# Design review: a nanobody against a Bacteroidota receiver domain

The nanobody covers a mostly helical surface on a response regulator receiver domain-containing protein from Bacteroidota. Nonpolar side chains lie there among serines and charged residues, with loops bordering the site.

Target sequence: METNTLHFIIVDDDDISNFITKSVIMENSPQAEVISFTEPEKGLEYVLSLFKKQKEGKAILLLDINMPSMTGWQFMEVLEQKEPAVSERLLVYILSSSVEPADQERARVNLQIRDYIMKPLTHDAIIFNSLN

Starting nanobody (VHH) sequence: EVQLVESGGGLVQPGGSLRLSCAASGRTSSILVMGWYRQAPGKGRELVAGILPSNGYRGYADSVKGRFTISRDNAKNTLYLQMNSLRPEDTAVYYCAFVRLGPPGRTYKYPYYWGQGTLVTVSS

Here is the predicted structure of the unmutated complex.
């Protein structure tokens, strides 16, 4: 029986953070497909390619904010400009170490962002409760 | 206050094997990740393999998956990297890294402890 294979995309320039995040995802969802990008531009190309496929289901994007070549906010701005219906294919979560209230508020008011998650990802994270 | 010393590097032919060792001394409590990085000439450091001590999870870069095996000996406080089927593109300085859980706070940082590195050369 074909089941919903969870597809996680991590965009974060910190490879240790990506390693930790992958480990938690794989423990929670051993059948999940997880791909990570330390270069946000390549992550963006990959994410945009998902909108060209006529594939059912949604992918989950875990997006860092503070990245040197392209911040998570710049990433979202480009994504939203190119794909106005982001939420039809993508569940976006910010996964960041930033404690700045402005960052949390910016995520809260963006309708394309499901939640703001502080690093490190844990097994109790809300994203695991919302997956079927 | 963690000291890491790598050994086991050298010159090897393509298809060959090497085993790297990383002896750790000092305070090793609260280590979040134990890993091997490598840095090829003209490139940045990349994480090659890691162990998450809290749950035993082991992860590998795609380029080495199936060829490299990370392991540890808790009694000797030593981290290993078994490298099989070596290729010229595996040529790099290999670094052992221990990454500590940082103190709680609003700015969350992962302190890294690095060894001096050990050179692996795979000549073709």
């Amino acid at each position: 029986m074909e089941t919903n294979t969870l597809h996680f995309i991590i965009v974060d320039d910190d490879d240790i953070s990506n390693f930790i995040t992958k480990s938690v995802i794989m423990e929670n969802s051993p059948q999940a497909e997880v791909i990570s990008f330390t270069e946000p531009e390549k992550g963006l190309e990959y994410v945009l390619s998902l909108f060209k496929k006529q594939k059912e289901g949604k992918a989950i994007l875990l997006l860092d904010i503070n990245m040197p070549s392209m911040t998570g906010w710049q990433f979202m701005e480009v994504l939203e400009q190119k794909e106005p219906a982001v939420s039809e294919r993508l569940l976006v979560y910010i996964l960041s170490s930033s404690v700045e209230p402005a960052d949390q508020e910016r995520a809260r008011v963006n309708l394309q962002i499901r939640d703001y998650i502080m690093k490190p990802l844990t097994h109790d994270a809300i994203i695991f409760n919302s997956l079927n | 206050e963690v000291q890491l010393v790598e050994s086991g590097g050298g010159l090897v032919q393509p298809g060959g094997s090497l085993r790297l060792s990383c002896a750790a001394s000092g305070r090793t409590s609260s280590i979040l990740v134990m890993g091997w990085y490598r840095q090829a000439p003209g490139k940045g450091r990349e994480l090659v393999a890691g162990i998450l001590p809290s749950n035993g999870y082991r992860g590998y870069a795609d380029s080495v998956k199936g060829r490299f095996t990370i392991s540890r000996d808790n009694a000797k406080n030593t981290l290993y990297l078994q490298m099989n089927s070596l290729r010229p593109e595996d040529t790099a300085v290999y670094y052992c890294a221990f990454v500590r859980l940082g103190p709680p706070g609003r700015t969350y940082k992962y302190p890294y402890y690095w060894g001096q590195g050990t050179l692996v050369t795979v000549s073709s």

All structures and binding effects described here come from computation, not measurement. Numbering runs sequentially along each chain and follows no antibody scheme. Each mutant is built on the current lead, the best design so far, beginning with the starting nanobody.

## Gly59Leu and Tyr110Arg

Gly59Leu with Tyr110Arg, compared with the starting design, is predicted to reduce affinity sharply. In the starting binder, Gly59 in CDR2 grazes target Phe19, and Tyr110 in CDR3 rests against target Ile20. The mutant cannot be placed reliably, so its contacts are unknown. A charge may suit the isoleucine less than a ring does, but the bulk added at position 59 could also contribute.

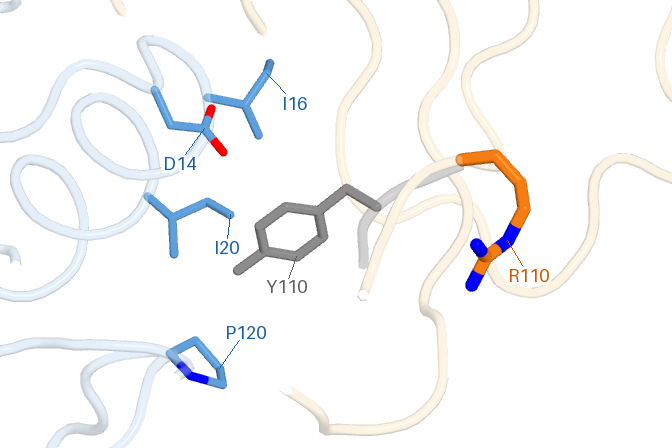
Tyr110Arg overlaid on the earlier pose, with the old side chain gray, the new one orange, and target Asp14, Ile16, Ile20 and Pro120 blue. Each close-up shows one of several predicted models, with close polar atoms joined by dashes; the discussion ignores those that don't recur across predictions.

## Leu32Ile and Pro111Ile

By the model's reckoning, the Leu32Ile and Pro111Ile mutant is a stronger binder, and it becomes the current lead. In CDR1, Ile32 touches target Ile20 more lightly than leucine does, while CDR3 position 111 has no lasting contact in either form.

The gains appear elsewhere: binder Arg106 forms a salt bridge with target Glu100, and binder Tyr108 and Tyr110 meet target Lys119 and Ile16, respectively. Removing proline's backbone constraint may let CDR3 settle differently, though neither mutation is tested alone.

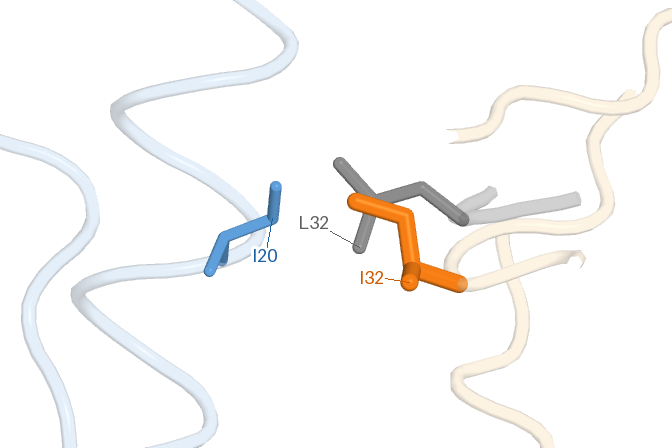
Leu32Ile beside target Ile20.

## Arg106Tyr and Tyr110Asp

The predicted outcome of Arg106Tyr with Tyr110Asp is a loss of binding. In CDR3, Tyr106 still touches target Glu100 but gives up arginine's salt bridge and its contact with target Val99. Binder Tyr110 spans target Asp14, Ile16, Ser17 and Ile20, whereas Asp110 brings a negative charge close to Asp14. Binder Tyr108 also leaves target Lys119. Repulsion and lost contacts probably both count.

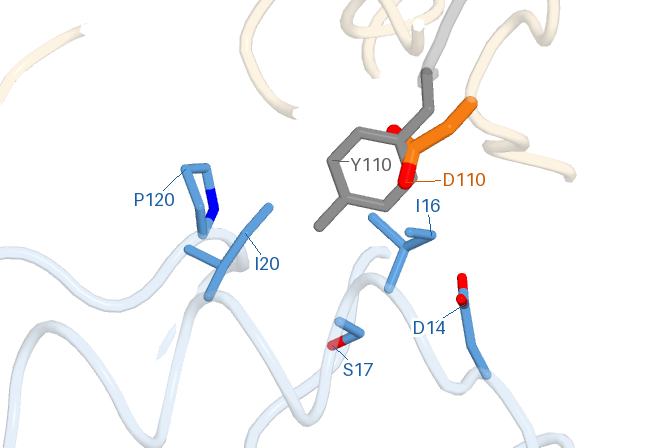
Tyr110Asp with target Asp14, Ile16, Ser17, Ile20 and Pro120.

## Gly50Trp and Arg106Tyr

With Gly50Trp and Arg106Tyr, the nanobody is expected to bind far more loosely. In the current lead, CDR2 Gly50 just reaches target Phe19, and Arg106 pairs with target Glu100. No dependable binding geometry emerges for the mutant. Tryptophan may be too large for the space beside Phe19, compounding the removal of arginine's charge.

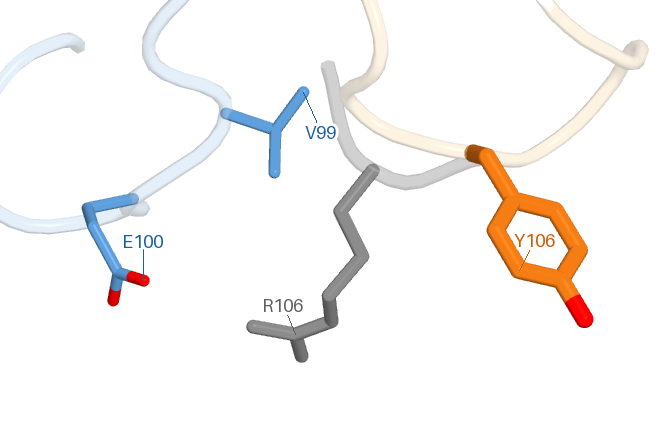
Arg106Tyr overlaid on the earlier pose, near target Val99 and Glu100.

## Val33Tyr and Tyr108Phe

The Val33Tyr and Tyr108Phe mutant loses predicted affinity. In CDR1, Tyr33 contacts the same target residues as valine, Ile16, Phe19 and Ile20, so its bulk brings no new partner. Binder position 108, now without its hydroxyl, shifts from target Lys119 to Pro120. Binder Tyr112 gains a hydrogen bond to target Asp14, but binder Tyr110 loses target Ile16. Either mutation might disturb the seating of CDR3.

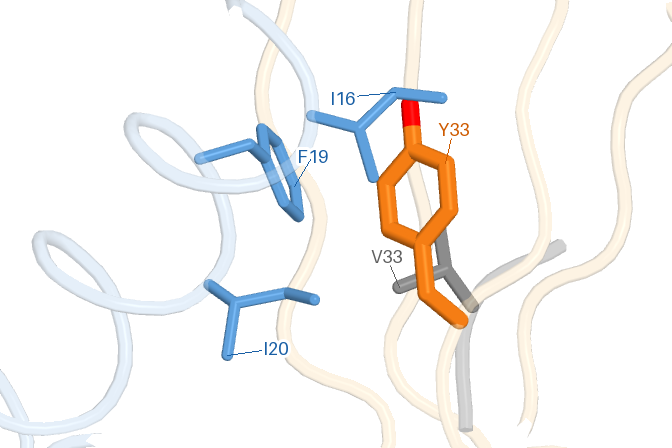
Val33Tyr against target Ile16, Phe19 and Ile20.

## Tyr108His and Tyr110Lys

Tyr108His with Tyr110Lys, compared with the current lead, is predicted to reduce affinity greatly. The two binder tyrosines cover target Lys119 and the patch around target Ile16 and Ile20, and their replacements leave the binding position uncertain. Lysine probably substitutes poorly for a broad ring over nonpolar side chains, although histidine's share cannot be separated.

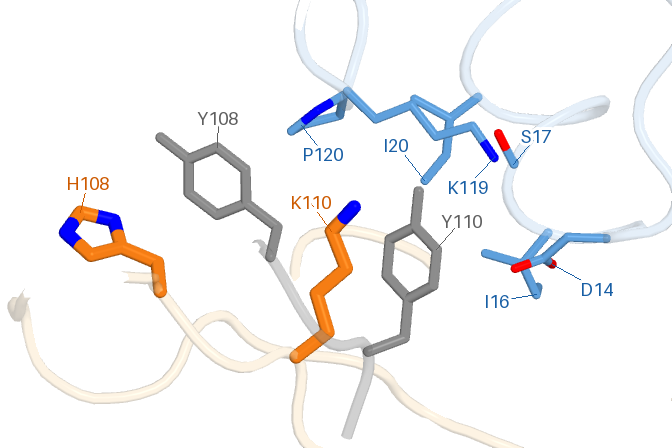
Tyr110Lys and Tyr108His overlaid on the earlier pose, near target Asp14, Ile16, Ile20 and Lys119.

## Tyr108Leu and Tyr112Asp

As modelled, the Tyr108Leu and Tyr112Asp mutant is a much weaker binder than the current lead. It removes the CDR3 rings that lie against target Lys119 and Ile16, respectively, and yields no trustworthy complex. Burying a carboxylate against isoleucine would be costly, which is one plausible cause.

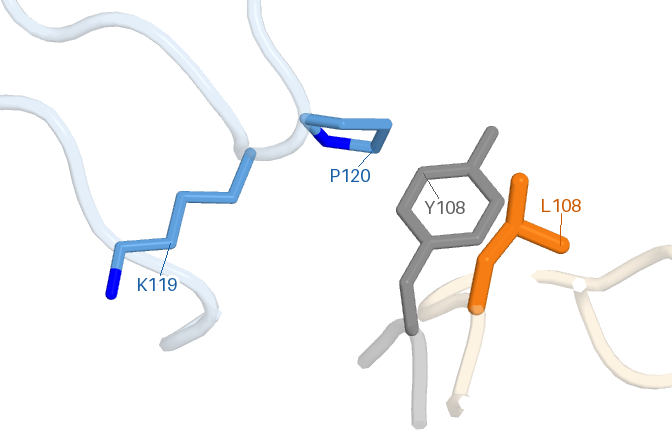
Tyr108Leu overlaid on the earlier pose, beside target Lys119 and Pro120.

## Tyr112Phe

The computed outcome of Tyr112Phe is essentially no change in binding. Phenylalanine keeps tyrosine's contact with target Ile16, suggesting that the hydroxyl is dispensable. Binder Tyr57 also picks up target Lys22, without evident benefit. The current lead retains Tyr112.

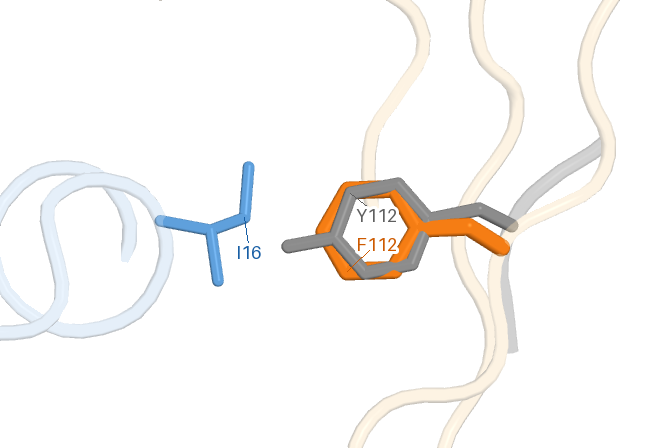
Tyr112Phe against target Ile16.

## Tyr110Gly

With Tyr110Gly, the nanobody is predicted to bind more loosely. Glycine maintains none of the ring's contacts with target Asp14, Ile16, Ser17 and Ile20. As a single mutation, it ties the loss to position 110, probably through missing packing and perhaps a more flexible loop.

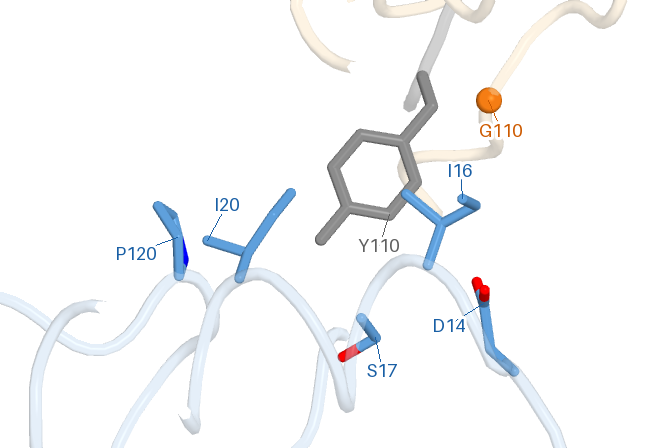
Tyr110Gly with target Asp14, Ile16, Ser17, Ile20 and Pro120.

## Leu101Glu

The Leu101Glu mutant gains predicted affinity and becomes the current lead. In CDR3, Leu101 lies against target Pro120, whereas glutamate finds no consistent partner. Binder Tyr108 also loses its contact with target Lys119. These contact changes do not explain the improvement.

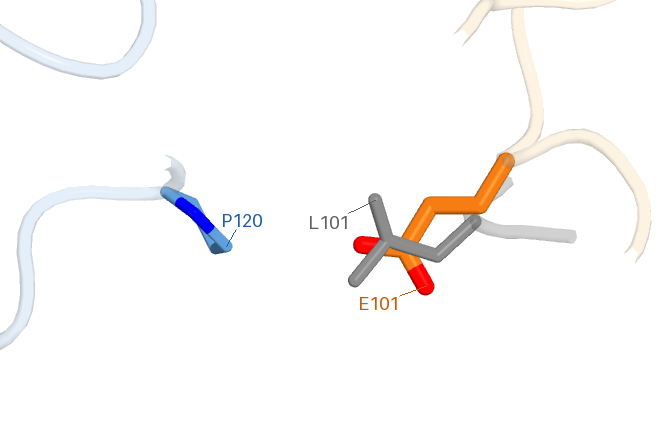
Leu101Glu near target Pro120.

## Asn55Leu and Gly59Asp

Asn55Leu with Gly59Asp, compared with the current lead, is predicted to preserve affinity. In CDR2, Leu55 replaces asparagine's hydrogen bond to target Glu27 with simple packing. Asp59 sits more fully against target Phe19 than glycine does and forms a salt bridge with target Lys22. The changes may offset each other, or each may matter little. Neither is carried forward.

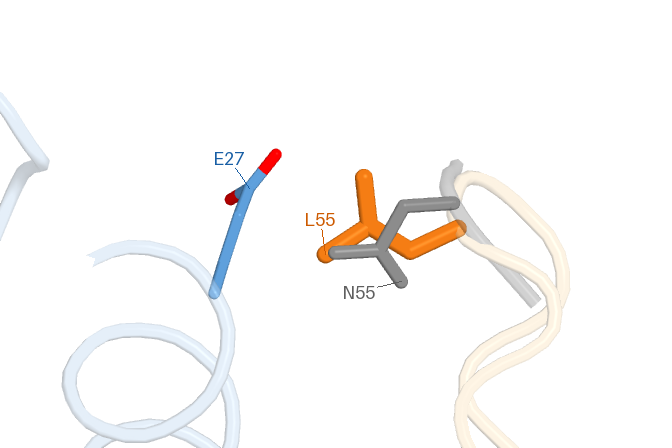
Asn55Leu beside target Glu27.

## Leu52Lys and Tyr57Val

By the model's reckoning, the Leu52Lys and Tyr57Val mutant is a weaker binder than the current lead. In CDR2, Lys52 keeps leucine's contact with target Phe19, adding a hydrogen bond to target Ser23 and a salt bridge to target Glu27. However, Val57 only skims the helix where tyrosine covers target Phe19, Ser23 and Met26.

In the binder framework, Tyr37 loses target Asp15 and Leu47 loses target Phe19. The new polar contacts apparently cannot repay these wider losses.

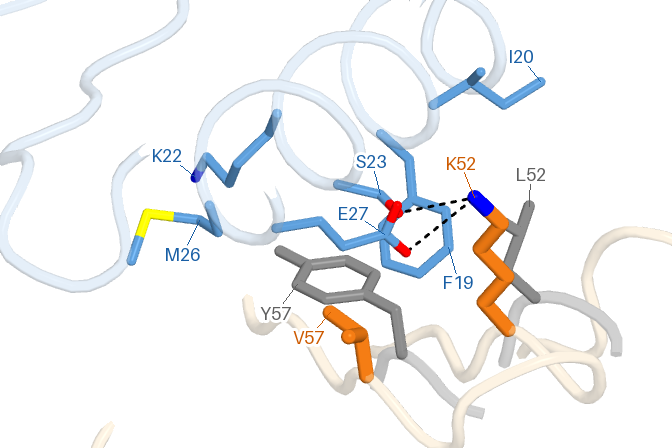
Tyr57Val and Leu52Lys with target Phe19, Ser23, Met26 and Glu27.

## Tyr57Gly and Arg58Ile

The expected outcome of Tyr57Gly with Arg58Ile is a loss of binding. Binder Gly57 gives up the packing against target Phe19, Ser23 and Met26 and merely brushes Glu27. Its CDR2 neighbour Ile58 loses arginine's marginal contact with target Phe19. The missing ring seems the likelier cause, although position 57 is never changed alone.

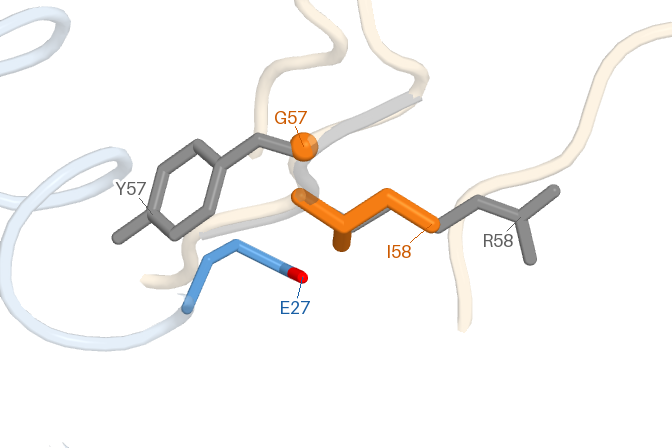
Tyr57Gly and Arg58Ile near target Glu27, with the old binder overlaid on the new pose.

## Tyr110Gln

With Tyr110Gln, the nanobody is predicted to bind much more loosely. Tyrosine's contacts with target Asp14, Ile16, Ser17 and Ile20 give way to a complex too uncertain to interpret. A flexible polar amide presumably cannot replace the aromatic face, but the contacts do not explain why the setback is larger than with glycine.

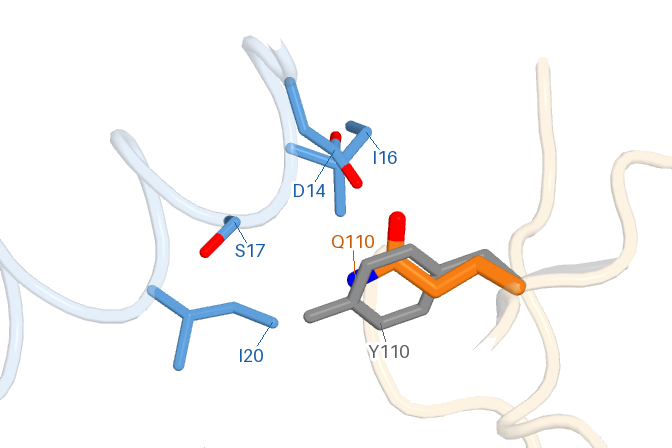
Tyr110Gln with target Asp14, Ile16, Ser17 and Ile20.

## Leu52Asp and Thr107Ser

The Leu52Asp and Thr107Ser mutant gains modelled affinity and becomes the current lead. Binder Asp52 keeps the contact with target Phe19 and adds packing and a hydrogen bond with target Ser23. Binder Asn55 now also bonds to that serine and lies against target Glu27, while binder Tyr37 gains contact with target Ile16.

CDR3 position 107 has no persistent contact before or after. The likelier explanation is therefore that a short hydrogen-bond acceptor at position 52 suits the target's serine hydroxyl, though the pair is only tested together.

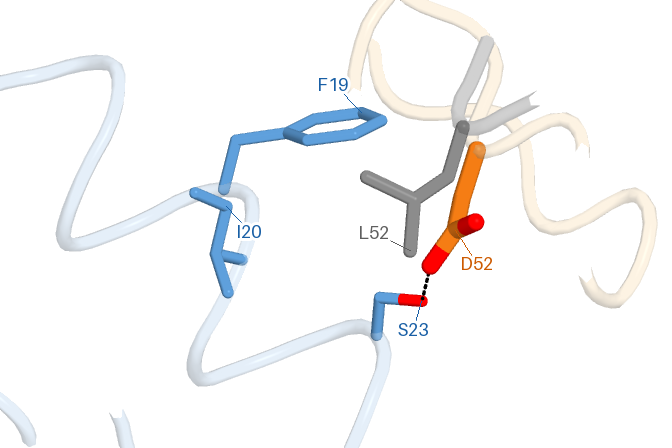
Leu52Asp beside target Phe19, Ile20 and Ser23.

## Ser29Asp and Gly102Ser

Ser29Asp with Gly102Ser, compared with the current lead, is predicted to preserve affinity. Neither position 29 in CDR1 nor position 102 in CDR3 holds a target contact in either form, which fits the neutral result. The pair is not adopted.

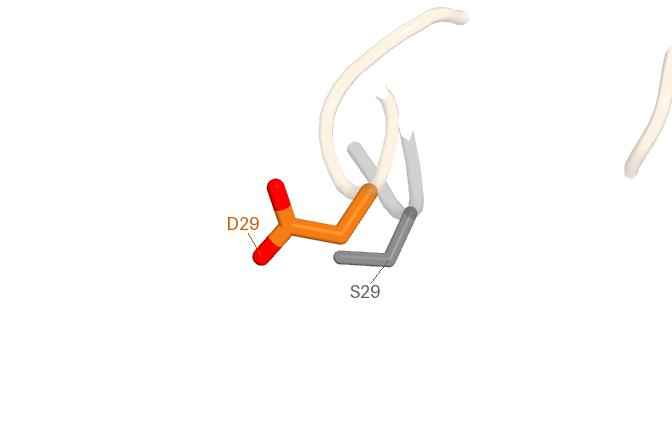
Ser29Asp, with no target residue close enough to draw.

## What this target wants from a binder

The best design carries Leu32Ile, Leu52Asp, Leu101Glu, Thr107Ser and Pro111Ile. It is predicted to bind far better than the starting nanobody, with a confidently modelled interface.

Final sequence: EVQLVESGGGLVQPGGSLRLSCAASGRTSSIIVMGWYRQAPGKGRELVAGIDPSNGYRGYADSVKGRFTISRDNAKNTLYLQMNSLRPEDTAVYYCAFVREGPPGRSYKYIYYWGQGTLVTVSS

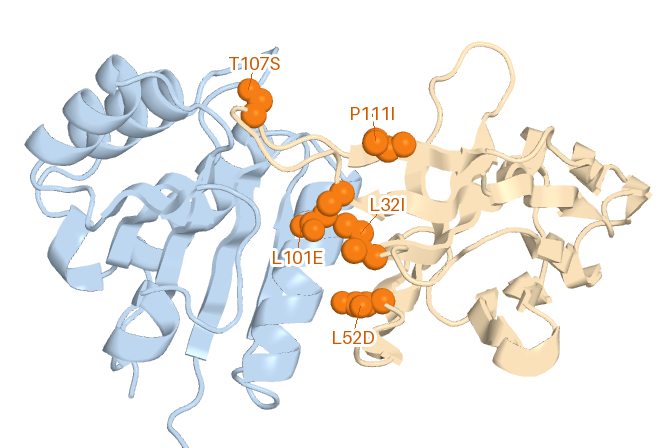
The final complex, with the target pale blue, the binder pale orange and side chains that differ from the start as orange spheres.

The predictions favor nonpolar and aromatic cover over target Ile16, Phe19 and Ile20. Binder Ile32, Val33, Leu47 and Val99 supply aliphatic packing, and Tyr110 has the clearest support as a ring worth keeping. At binder position 112, tyrosine or phenylalanine serves. Paired mutations also argue for keeping binder Tyr57 along the helix and Tyr108 against target Lys119 and Pro120.

Around this patch, the favored design makes hydrogen bonds: binder Asp52 and Asn55 with target Ser23, and binder Tyr37 with target Asp15. Binder Glu101 is favored over leucine for reasons the contacts leave open, and Ile111 is supported only alongside Ile32.

The predictions discourage small, charged or amide replacements for binder Tyr110. Less directly, they also discourage shrinking position 57, putting aspartate at 112, exchanging Arg106 for tyrosine, or adding large rings at 33 or 50. A new salt bridge does not by itself ensure better predicted binding, especially when aromatic packing is lost in the same mutant.